# Mutating a minibinder against a Thomasclavelia spiroformis macro domain

The target was a macro domain-containing protein from Thomasclavelia spiroformis, possibly just one domain of it. Its site consisted of largely hydrophobic β-strands with neighbouring loops and helices.

Target sequence: MNYQHLTEVKLKAKYIIHAVGPIYRDGKHGEREILEAAYRNSLLLAKQYKLRSIAFPLISSGIYGYPYNEALEVAKETINKFLIDNDIDVYLVLYR

Starting 89-residue binder: MVDVIPADDDDDDGVVVASDPWLYRRMLDPEAGSERLVLRLRYEDGRLKAYARKSSATAEEVREVLDAFGYSVSDVEYDGDTIVLYLDV

The predicted pose of the binder on its target:
């Protein structure tokens, strides 16, 4: 059985942020720094707009080719540092 | 490269981050994806917490995802249909 999300959180949004992460090559073309900036800049915009929440996919995972575990680590580090100093809900939306 | 675009839904002061329009639609529409897991993360009361719905995942499944993130889950509580996981940073 692989359909488990229909009864869970409905995300609603006042704004959409288009955050373009890197197309992954080999990790030696600044991909990590670009991915970190995508998260950080989006979080800073949410703060600037005084929004109560921000929802992220795993940026650059999937067709952009960023390895799943590495993308998770970047997301975690960037989001965690931001949350300690900022009162906001961060939703992480994952697809298994 | 970050653009802010007004959405049609103003029920909430939230924002969705998307790398393309099709991802945005899948994130907002629960029927667009097959195995979506939504984790709400917040720093509150001096602690980092994760919240998930019991209807969408078990506490064990949520702990497994959080372990993959490198979090240590120190406690789990239930508040109605909500699973609250306390995280060590």
């Amino acid at each position: 059985m692989n359909y488990q999300h229909l009864t869970e959180v409905k995300l609603k949004a006042k704004y959409i942020i288009h955050a373009v992460g890197p197309i992954y090559r080999d990790g030696k073309h600044g991909e990590r720094e670009i991915l970190e900036a995508a998260y950080r800049n989006s979080l800073l915009l949410a703060k600037q707009y005084k929004l109560r929440s921000i929802a992220f996919p795993l940026i650059s995972s999937g067709i952009y080719g960023y390895p799943y575990n590495e993308a998770l680590e970047v997301a975690k580090e960037t989001i965690n540092k931001f949350l300690i100093d900022n009162d906001i809900d961060v939703y992480l939306v994952l697809y298994r | 490269m970050v653009d802010v675009i007004p959405a049609d839904d103003d029920d909430d002061d939230g924002v969705v981050v998307a790398s393309d329009p099709w991802l945005y639609r899948r994130m907002l529409d629960p029927e667009a994806g097959s195995e979506r897991l939504v984790l709400r993360l917040r720093y509150e009361d001096g602690r980092l917490k994760a919240y998930a719905r019991k209807s969408s995942a078990t506490a064990e499944e949520v702990r497994e995802v959080l372990d993959a993130f490198g979090y240590s889950v120190s406690d789990v509580e239930y508040d109605g249909d909500t699973i609250v996981l306390y995280l060590d940073v």

All structures were computer-generated, and binding effects were predicted from them rather than measured. Each round mutated the baseline, meaning the best binder so far.

## Round 1

Valine 15 went to alanine, leucine 37 to valine and leucine 41 to methionine. All three had paired with target strands, and the valine also touched target Ile16, Leu51 and Ile54.

The variant was predicted to engage the target about as strongly as the baseline, which stayed. The alanine lost those side-chain contacts, while binder Val37 reached target Leu6 and binder Met41 reached target Ile79 and Leu92. Gains and losses may have cancelled.

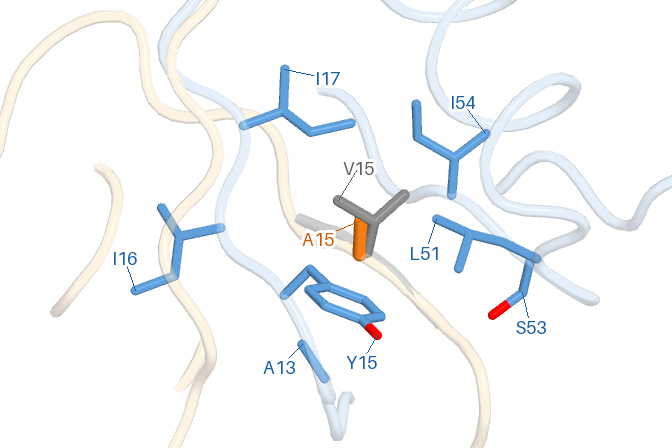
Valine 15 (gray) to alanine (orange), with target residues including Tyr15, Ile17 and Ile54 in blue. Here and below, any dashes link polar atoms that lie close in one sampled model; the text goes by what most predictions agree on, which may be fewer bonds.

## Round 2

Alanine 7, a loop residue grazing target Ala13 and Lys14, went to tyrosine.

This made predicted binding stronger and was kept. The tyrosine lay against target Ala13, Tyr15 and Ile16 and formed a backbone hydrogen bond with target Lys14. Its ring probably covered hydrophobic surface that alanine could not reach.

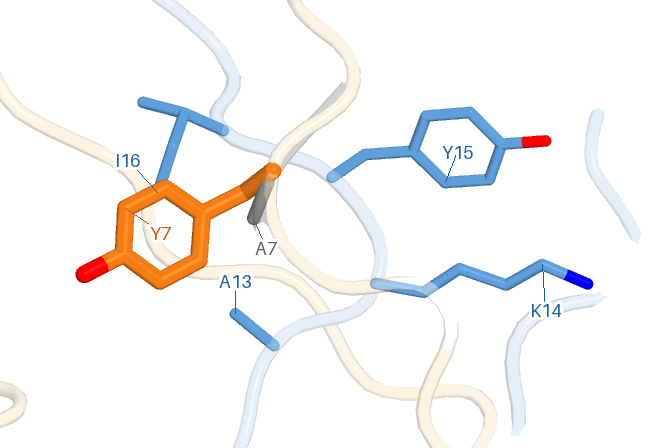
Alanine 7 to tyrosine, beside target Ala13, Lys14, Tyr15 and Ile16.

## Round 3

Valine 4 went to isoleucine, glycine 14 to methionine and leucine 41 to phenylalanine. The valine had touched target Tyr15, Leu45 and Tyr49, while the others made only backbone bonds.

Modelled binding improved, and all three were carried forward. The isoleucine added target Ile17, the methionine reached target Leu11, Lys12, Ser53 and Tyr91, and the phenylalanine simply kept its backbone bond. Extra burial plausibly helped, though no mutation was isolated.

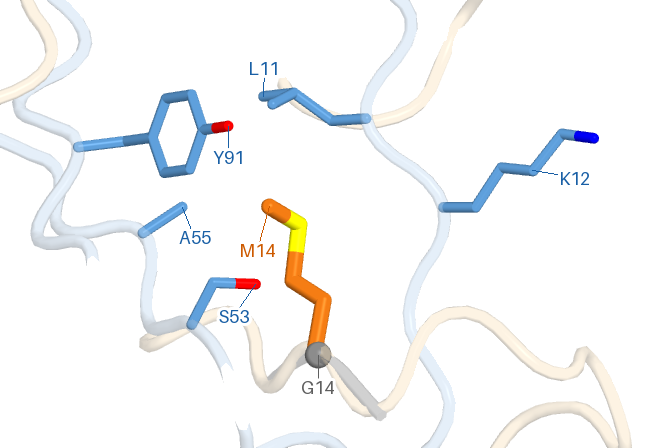
Glycine 14 to methionine, near target Leu11, Lys12, Ser53 and Tyr91.

## Round 4

Leucine 28 went to threonine and serine 56 to asparagine. The helical leucine had touched target Leu11 and Ala13, and the loop serine had a backbone hydrogen bond to target Arg96.

The result was a stronger predicted hit and became the baseline. The threonine retained only target Leu11, while the asparagine added a hydrogen bond to target Glu8. That longer polar reach may have contributed, but either mutation could be responsible.

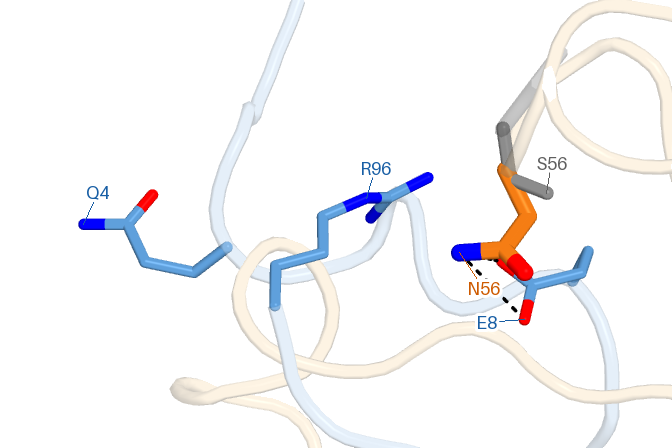
Serine 56 to asparagine, with target Gln4, Glu8 and Arg96.

## Round 5

Aspartate 13 went to glycine and asparagine 56 to valine. These loop residues had made a salt bridge with target Lys14 and a hydrogen bond to target Glu8, respectively.

Judged against the baseline, the pair diminished computed binding. Both side-chain interactions vanished while the backbone bonds survived, suggesting that at least one polar group was useful.

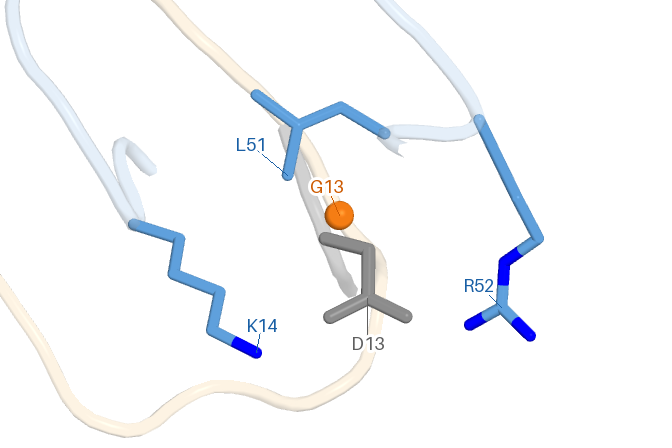
Aspartate 13 to glycine, beside target Lys14, Leu51 and Arg52.

## Round 6

Methionine 27 went to lysine, glutamate 35 to phenylalanine and arginine 36 to aspartate. The methionine had nestled among target Ala55, Phe56, Pro57 and Val93. The other two bonded to target Arg96, with the arginine also lying against target Val93 and Tyr95.

This variant was predicted to engage less strongly than the baseline. The lysine made only glancing contact, and the aspartate kept only target Val93. A charge probably suited the methionine's hydrophobic patch poorly.

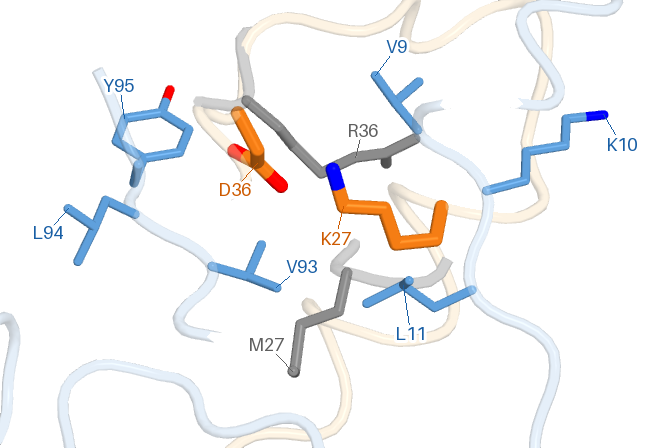
Methionine 27 to lysine and arginine 36 to aspartate, with the old binder overlaid on the new pose, near target Val9, Val93 and Tyr95.

## Round 7

Leucine 37, whose backbone paired with target Leu94, went to aspartate.

The mutation made predicted binding far weaker. The aspartate gained a salt bridge with target Arg96, but binder residues 34 to 36 lost their backbone bonds to that arginine. Those losses, plus a charge beside a hydrophobic strand, likely outweighed the gain.

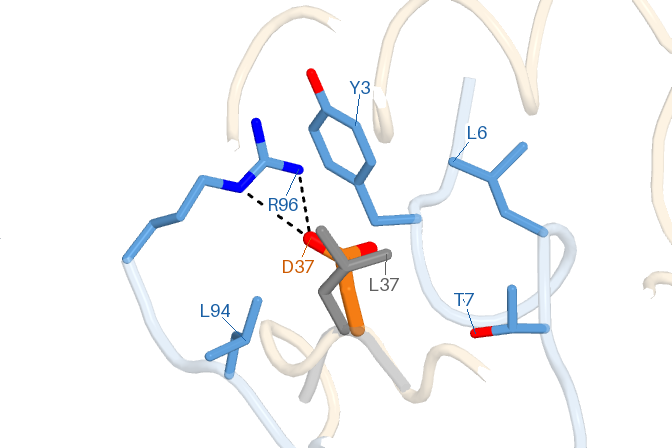
Leucine 37 to aspartate, near target Tyr3, Leu94 and Arg96.

## Round 8

Leucine 37, again paired with target Leu94, went to isoleucine.

Modelled binding held, leaving the baseline unchanged. The isoleucine preserved the pairing and touched target Arg96, so a similarly sized aliphatic side chain seemed acceptable.

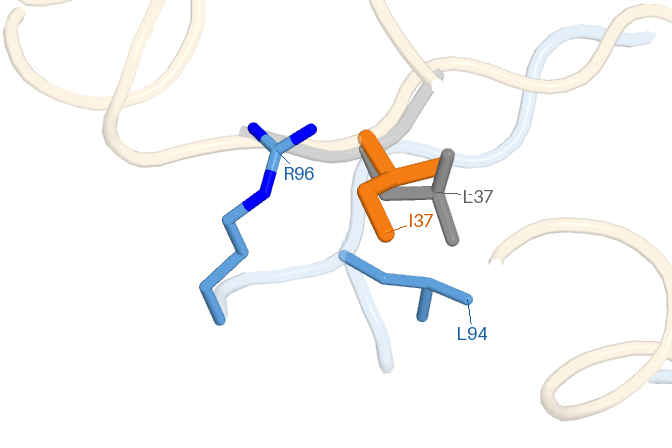
Leucine 37 to isoleucine, beside target Leu94 and Arg96.

## Round 9

Valine 16 went to asparagine and aspartate 29 to proline. The valine had touched target Ala13 and paired with target Tyr15 and Ile17, whereas the aspartate had no consistent partner.

This was a weaker predicted hit than the baseline. The asparagine kept those contacts and the proline reached target Tyr91, so their own contacts did not explain it. Asparagine's poorer fit to a hydrophobic strand was one possibility.

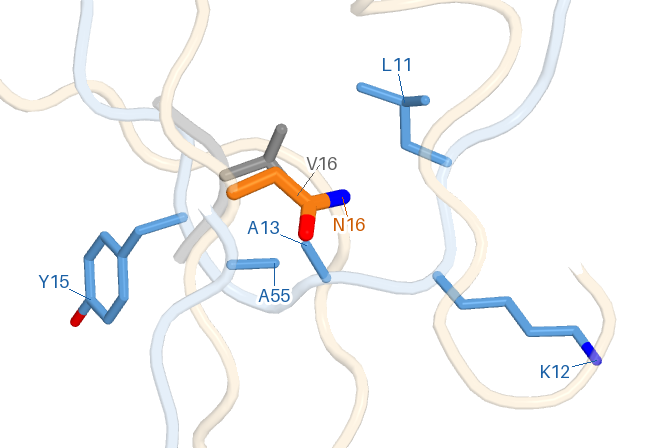
Valine 16 to asparagine, near target Leu11, Ala13 and Tyr15.

## Round 10

Leucine 37 went to phenylalanine and leucine 48 to methionine. The first had paired with target Leu94, and the second skimmed target Asn80 and Leu83.

Relative to the baseline, the pair reduced computed binding. Both side chains actually made fuller contact with those partners, leaving the cause unclear, although the ring may have been awkwardly bulky.

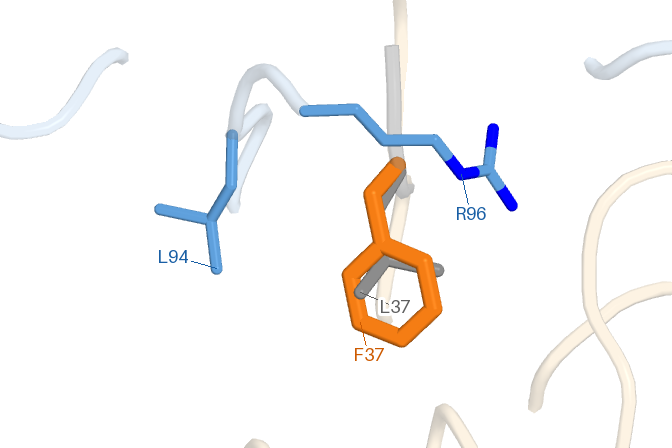
Leucine 37 to phenylalanine, beside target Leu94 and Arg96.

## Round 11

Tyrosine 7 went to leucine and phenylalanine 69 to leucine. The tyrosine had covered target Tyr15 and Ile16, and the phenylalanine target Leu72, Lys76 and Leu92.

The variant was expected to engage about as strongly as the baseline and was not adopted. The leucines retained those partners, suggesting that hydrophobic bulk mattered more than aromaticity.

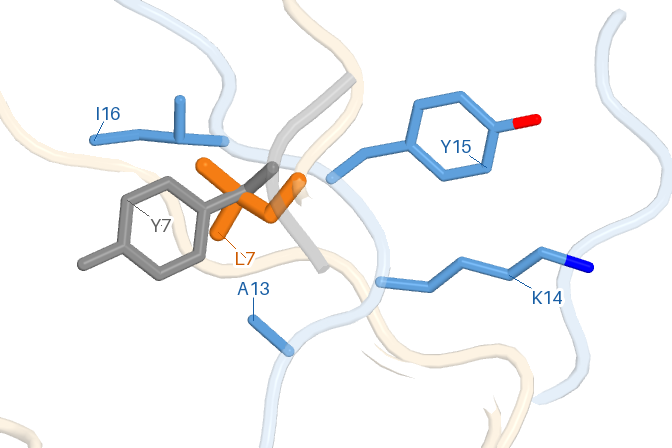
Tyrosine 7 to leucine, with target Ala13, Lys14, Tyr15 and Ile16.

## Round 12

Glutamate 35, a loop residue bonded backbone to backbone with target Arg96, went to proline.

This made predicted binding weaker. The proline touched target Val93 and Tyr95, but both it and binder Ser34 lost their bonds to target Arg96. Proline's rigid ring and missing amide hydrogen were plausible causes.

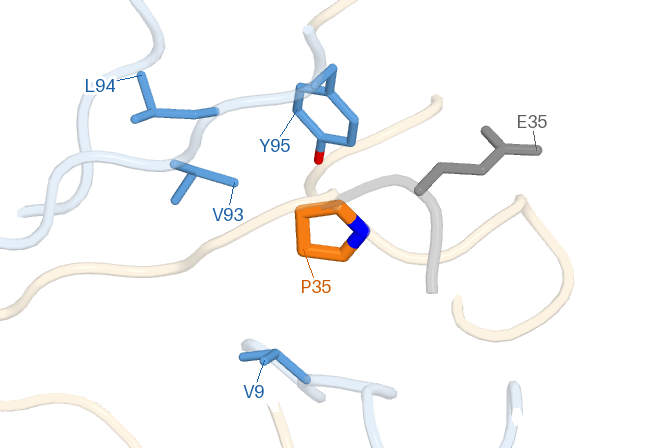
Glutamate 35 to proline, near target Val93, Leu94 and Tyr95.

## Round 13

Aspartate 10 went to glutamate, leucine 39 to arginine and leucine 48 to lysine. They had, respectively, touched target Lys12, paired with target Leu92, and brushed target Asn80 and Leu83.

Computed binding worsened sharply, and the binder could not be placed reliably, so its new contacts were unknown. Putting charges beside hydrophobic target residues was a reasonable suspect.

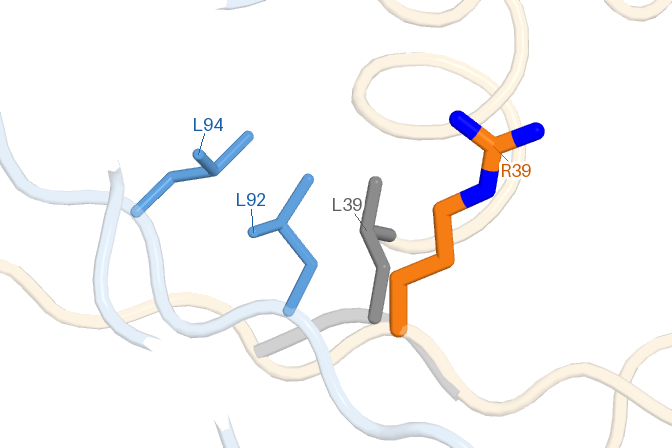
Leucine 39 to arginine, with target Leu92 and Leu94.

## Round 14

Valine 65, a helix residue just within reach of target Leu94, went to lysine.

This gave a comparable predicted hit, and the baseline stayed. The lysine lay along target Leu94 and hydrogen-bonded to target Tyr68, perhaps only repaying the cost of partly burying its charge.

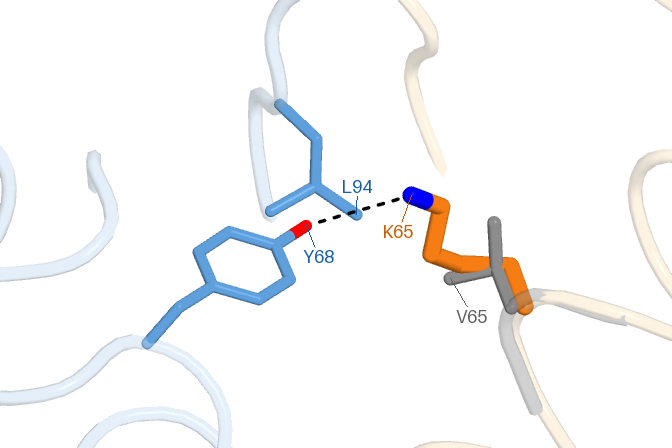
Valine 65 to lysine, beside target Tyr68 and Leu94.

## Round 15

Leucine 23 went to tyrosine, tyrosine 24 to glutamate and phenylalanine 41 to glutamine. The leucine had touched target Pro57, the tyrosine target Ala13 and Ile16, and the phenylalanine had paired with target Val90.

Against the baseline, the trio greatly diminished predicted binding. Binder Tyr23 reached target Gly62, but the pose shifted and binder residues 4 to 6 lost contacts. Polar groups at positions 24 and 41 may have unsettled the hydrophobic fit.

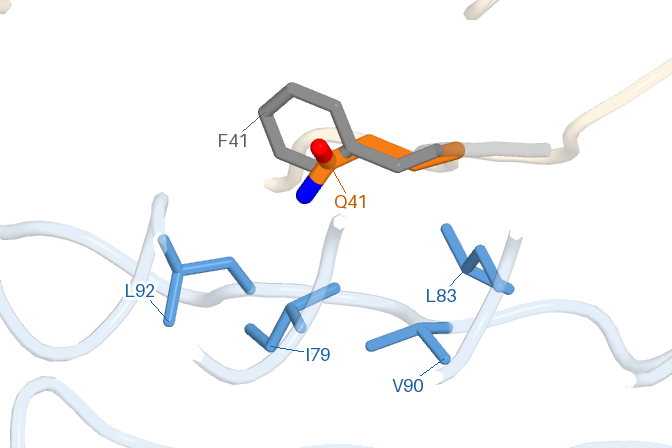
Phenylalanine 41 to glutamine, among target Ile79, Leu83, Val90 and Leu92.

## Round 16

Aspartate 3 went to tyrosine, valine 15 to serine and methionine 27 to tryptophan. The aspartate had paired with target His18, the valine sat among target Ile16, Leu51 and Ile54, and the methionine's partners included target Phe56 and Pro57.

The variant engaged less strongly than the baseline in the prediction. The tyrosine added side-chain contact with target His18, but the serine and tryptophan lost the partners just named. Tryptophan may have been too bulky, or serine too polar.

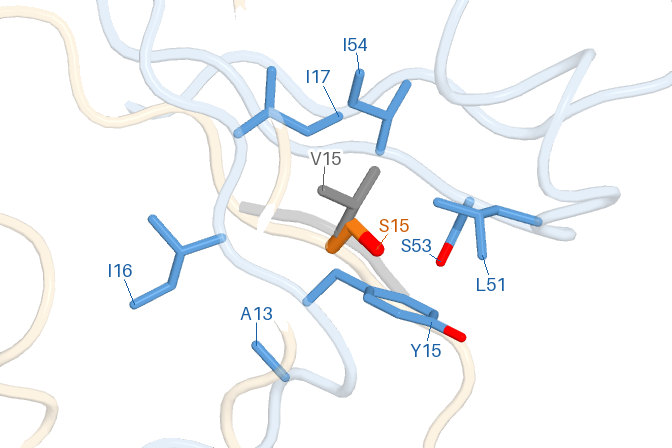
Valine 15 to serine, near target Tyr15, Ile17, Leu51 and Ile54.

## Round 17

Arginine 26 went to valine, glycine 33 to aspartate and glutamate 61 to arginine. The original arginine had a backbone bond to target Tyr95, the glycine grazed target Thr7 and Arg96, and the glutamate formed a salt bridge with target Arg96.

Together they made modelled binding weaker. The bond and bridge disappeared, and positions 33 and 61 had no lasting contacts. Charge reversal near target Arg96 probably contributed.

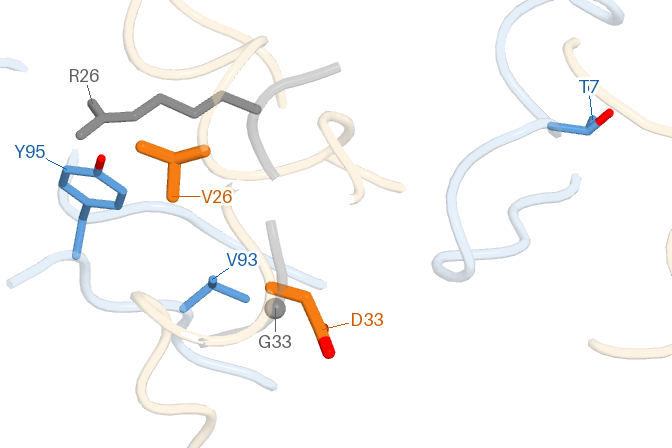
Glycine 33 to aspartate and arginine 26 to valine, with target Thr7, Val93 and Tyr95.

## Round 18

Valine 15 went to alanine, this time alone. It had touched target Tyr15, Ile16, Ile17, Leu51 and Ile54.

Predicted binding improved, and the mutation was kept. The alanine retained its backbone bonds but only target Tyr15 and Ile17 as side-chain partners, while binder Met14 regained target Ser53. The contacts did not clearly explain the gain. A small nonpolar residue may have eased crowding, a benefit perhaps masked in round 1 by the accompanying mutations or earlier baseline.

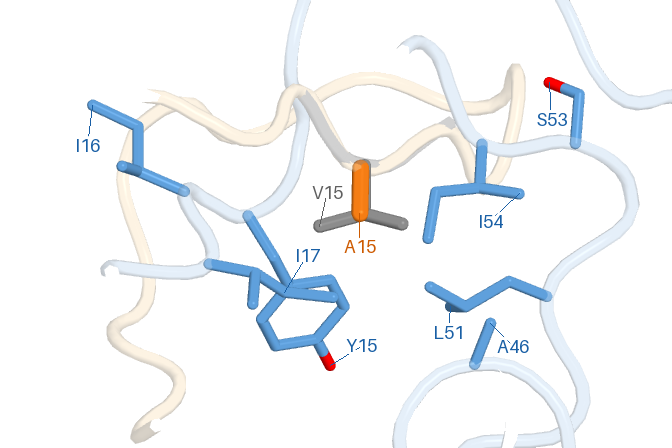
Valine 15 to alanine, among target Tyr15, Ile17, Leu51 and Ser53.

## Round 19

Serine 34 went to proline, lysine 54 to arginine and serine 55 to arginine. The serines had hydrogen-bonded to target Arg96 and Thr7, respectively, and the lysine had no regular partner.

Compared with the baseline, these conferred essentially no change in computed binding and were not kept. The proline preserved its backbone bond, while binder Arg55 lost the bond to target Thr7. A new salt bridge between binder Asp12 and target Lys10 may have compensated.

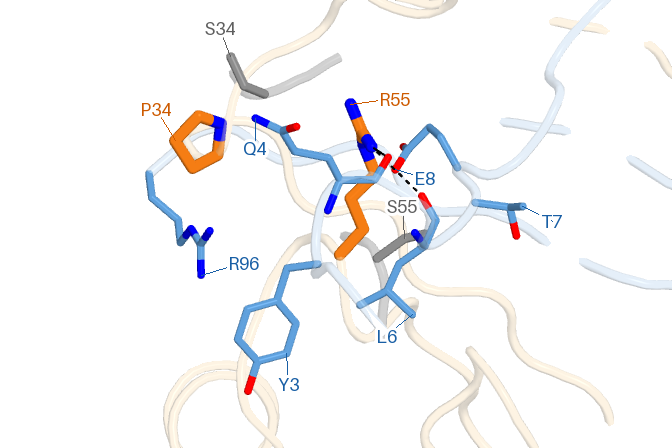
Serine 55 to arginine and serine 34 to proline, near target Leu6, Thr7 and Arg96.

## What the predictions favored

The best design came from round 18, with a confidently modelled interface and far better predicted binding than the start. It carried Ile4, Tyr7, Met14, Ala15, Thr28, Phe41 and Asn56.

Final sequence: MVDIIPYDDDDDDMAVVASDPWLYRRMTDPEAGSERLVLRFRYEDGRLKAYARKSNATAEEVREVLDAFGYSVSDVEYDGDTIVLYLDV

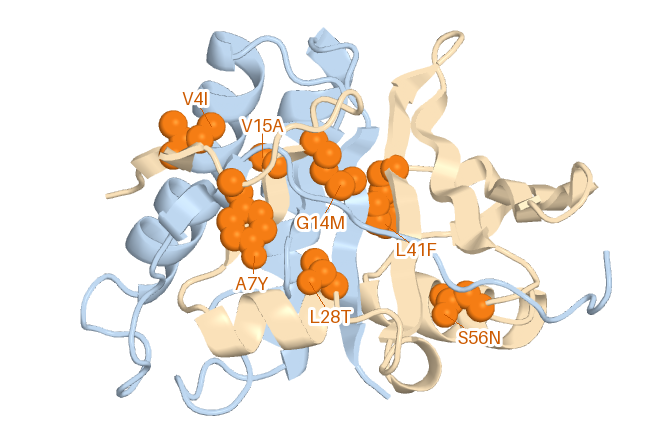
The final complex, with the target pale blue, the binder pale orange and side chains changed from the start as orange spheres.

The predictions favored backbone pairing by binder residues 14 to 18 and 37 to 41, surrounded by well-fitted hydrophobic side chains. The clearest individual gains were tyrosine at binder position 7, where leucine also seemed to serve, and alanine at 15. Combined mutations less directly supported methionine at 14 and 27 and hydrophobic residues at 4, 16, 24, 39 and 41. Position 37 suited leucine or isoleucine.

At the edges, the predictions leaned toward keeping binder Asp13 by target Lys14, and binder Glu61, Asn56 and the backbone of residues 34 to 36 by target Arg96. They disfavored aspartate at binder position 37, proline at 35, and combinations that put charged or strongly polar groups at 16, 24, 27, 39 or 41.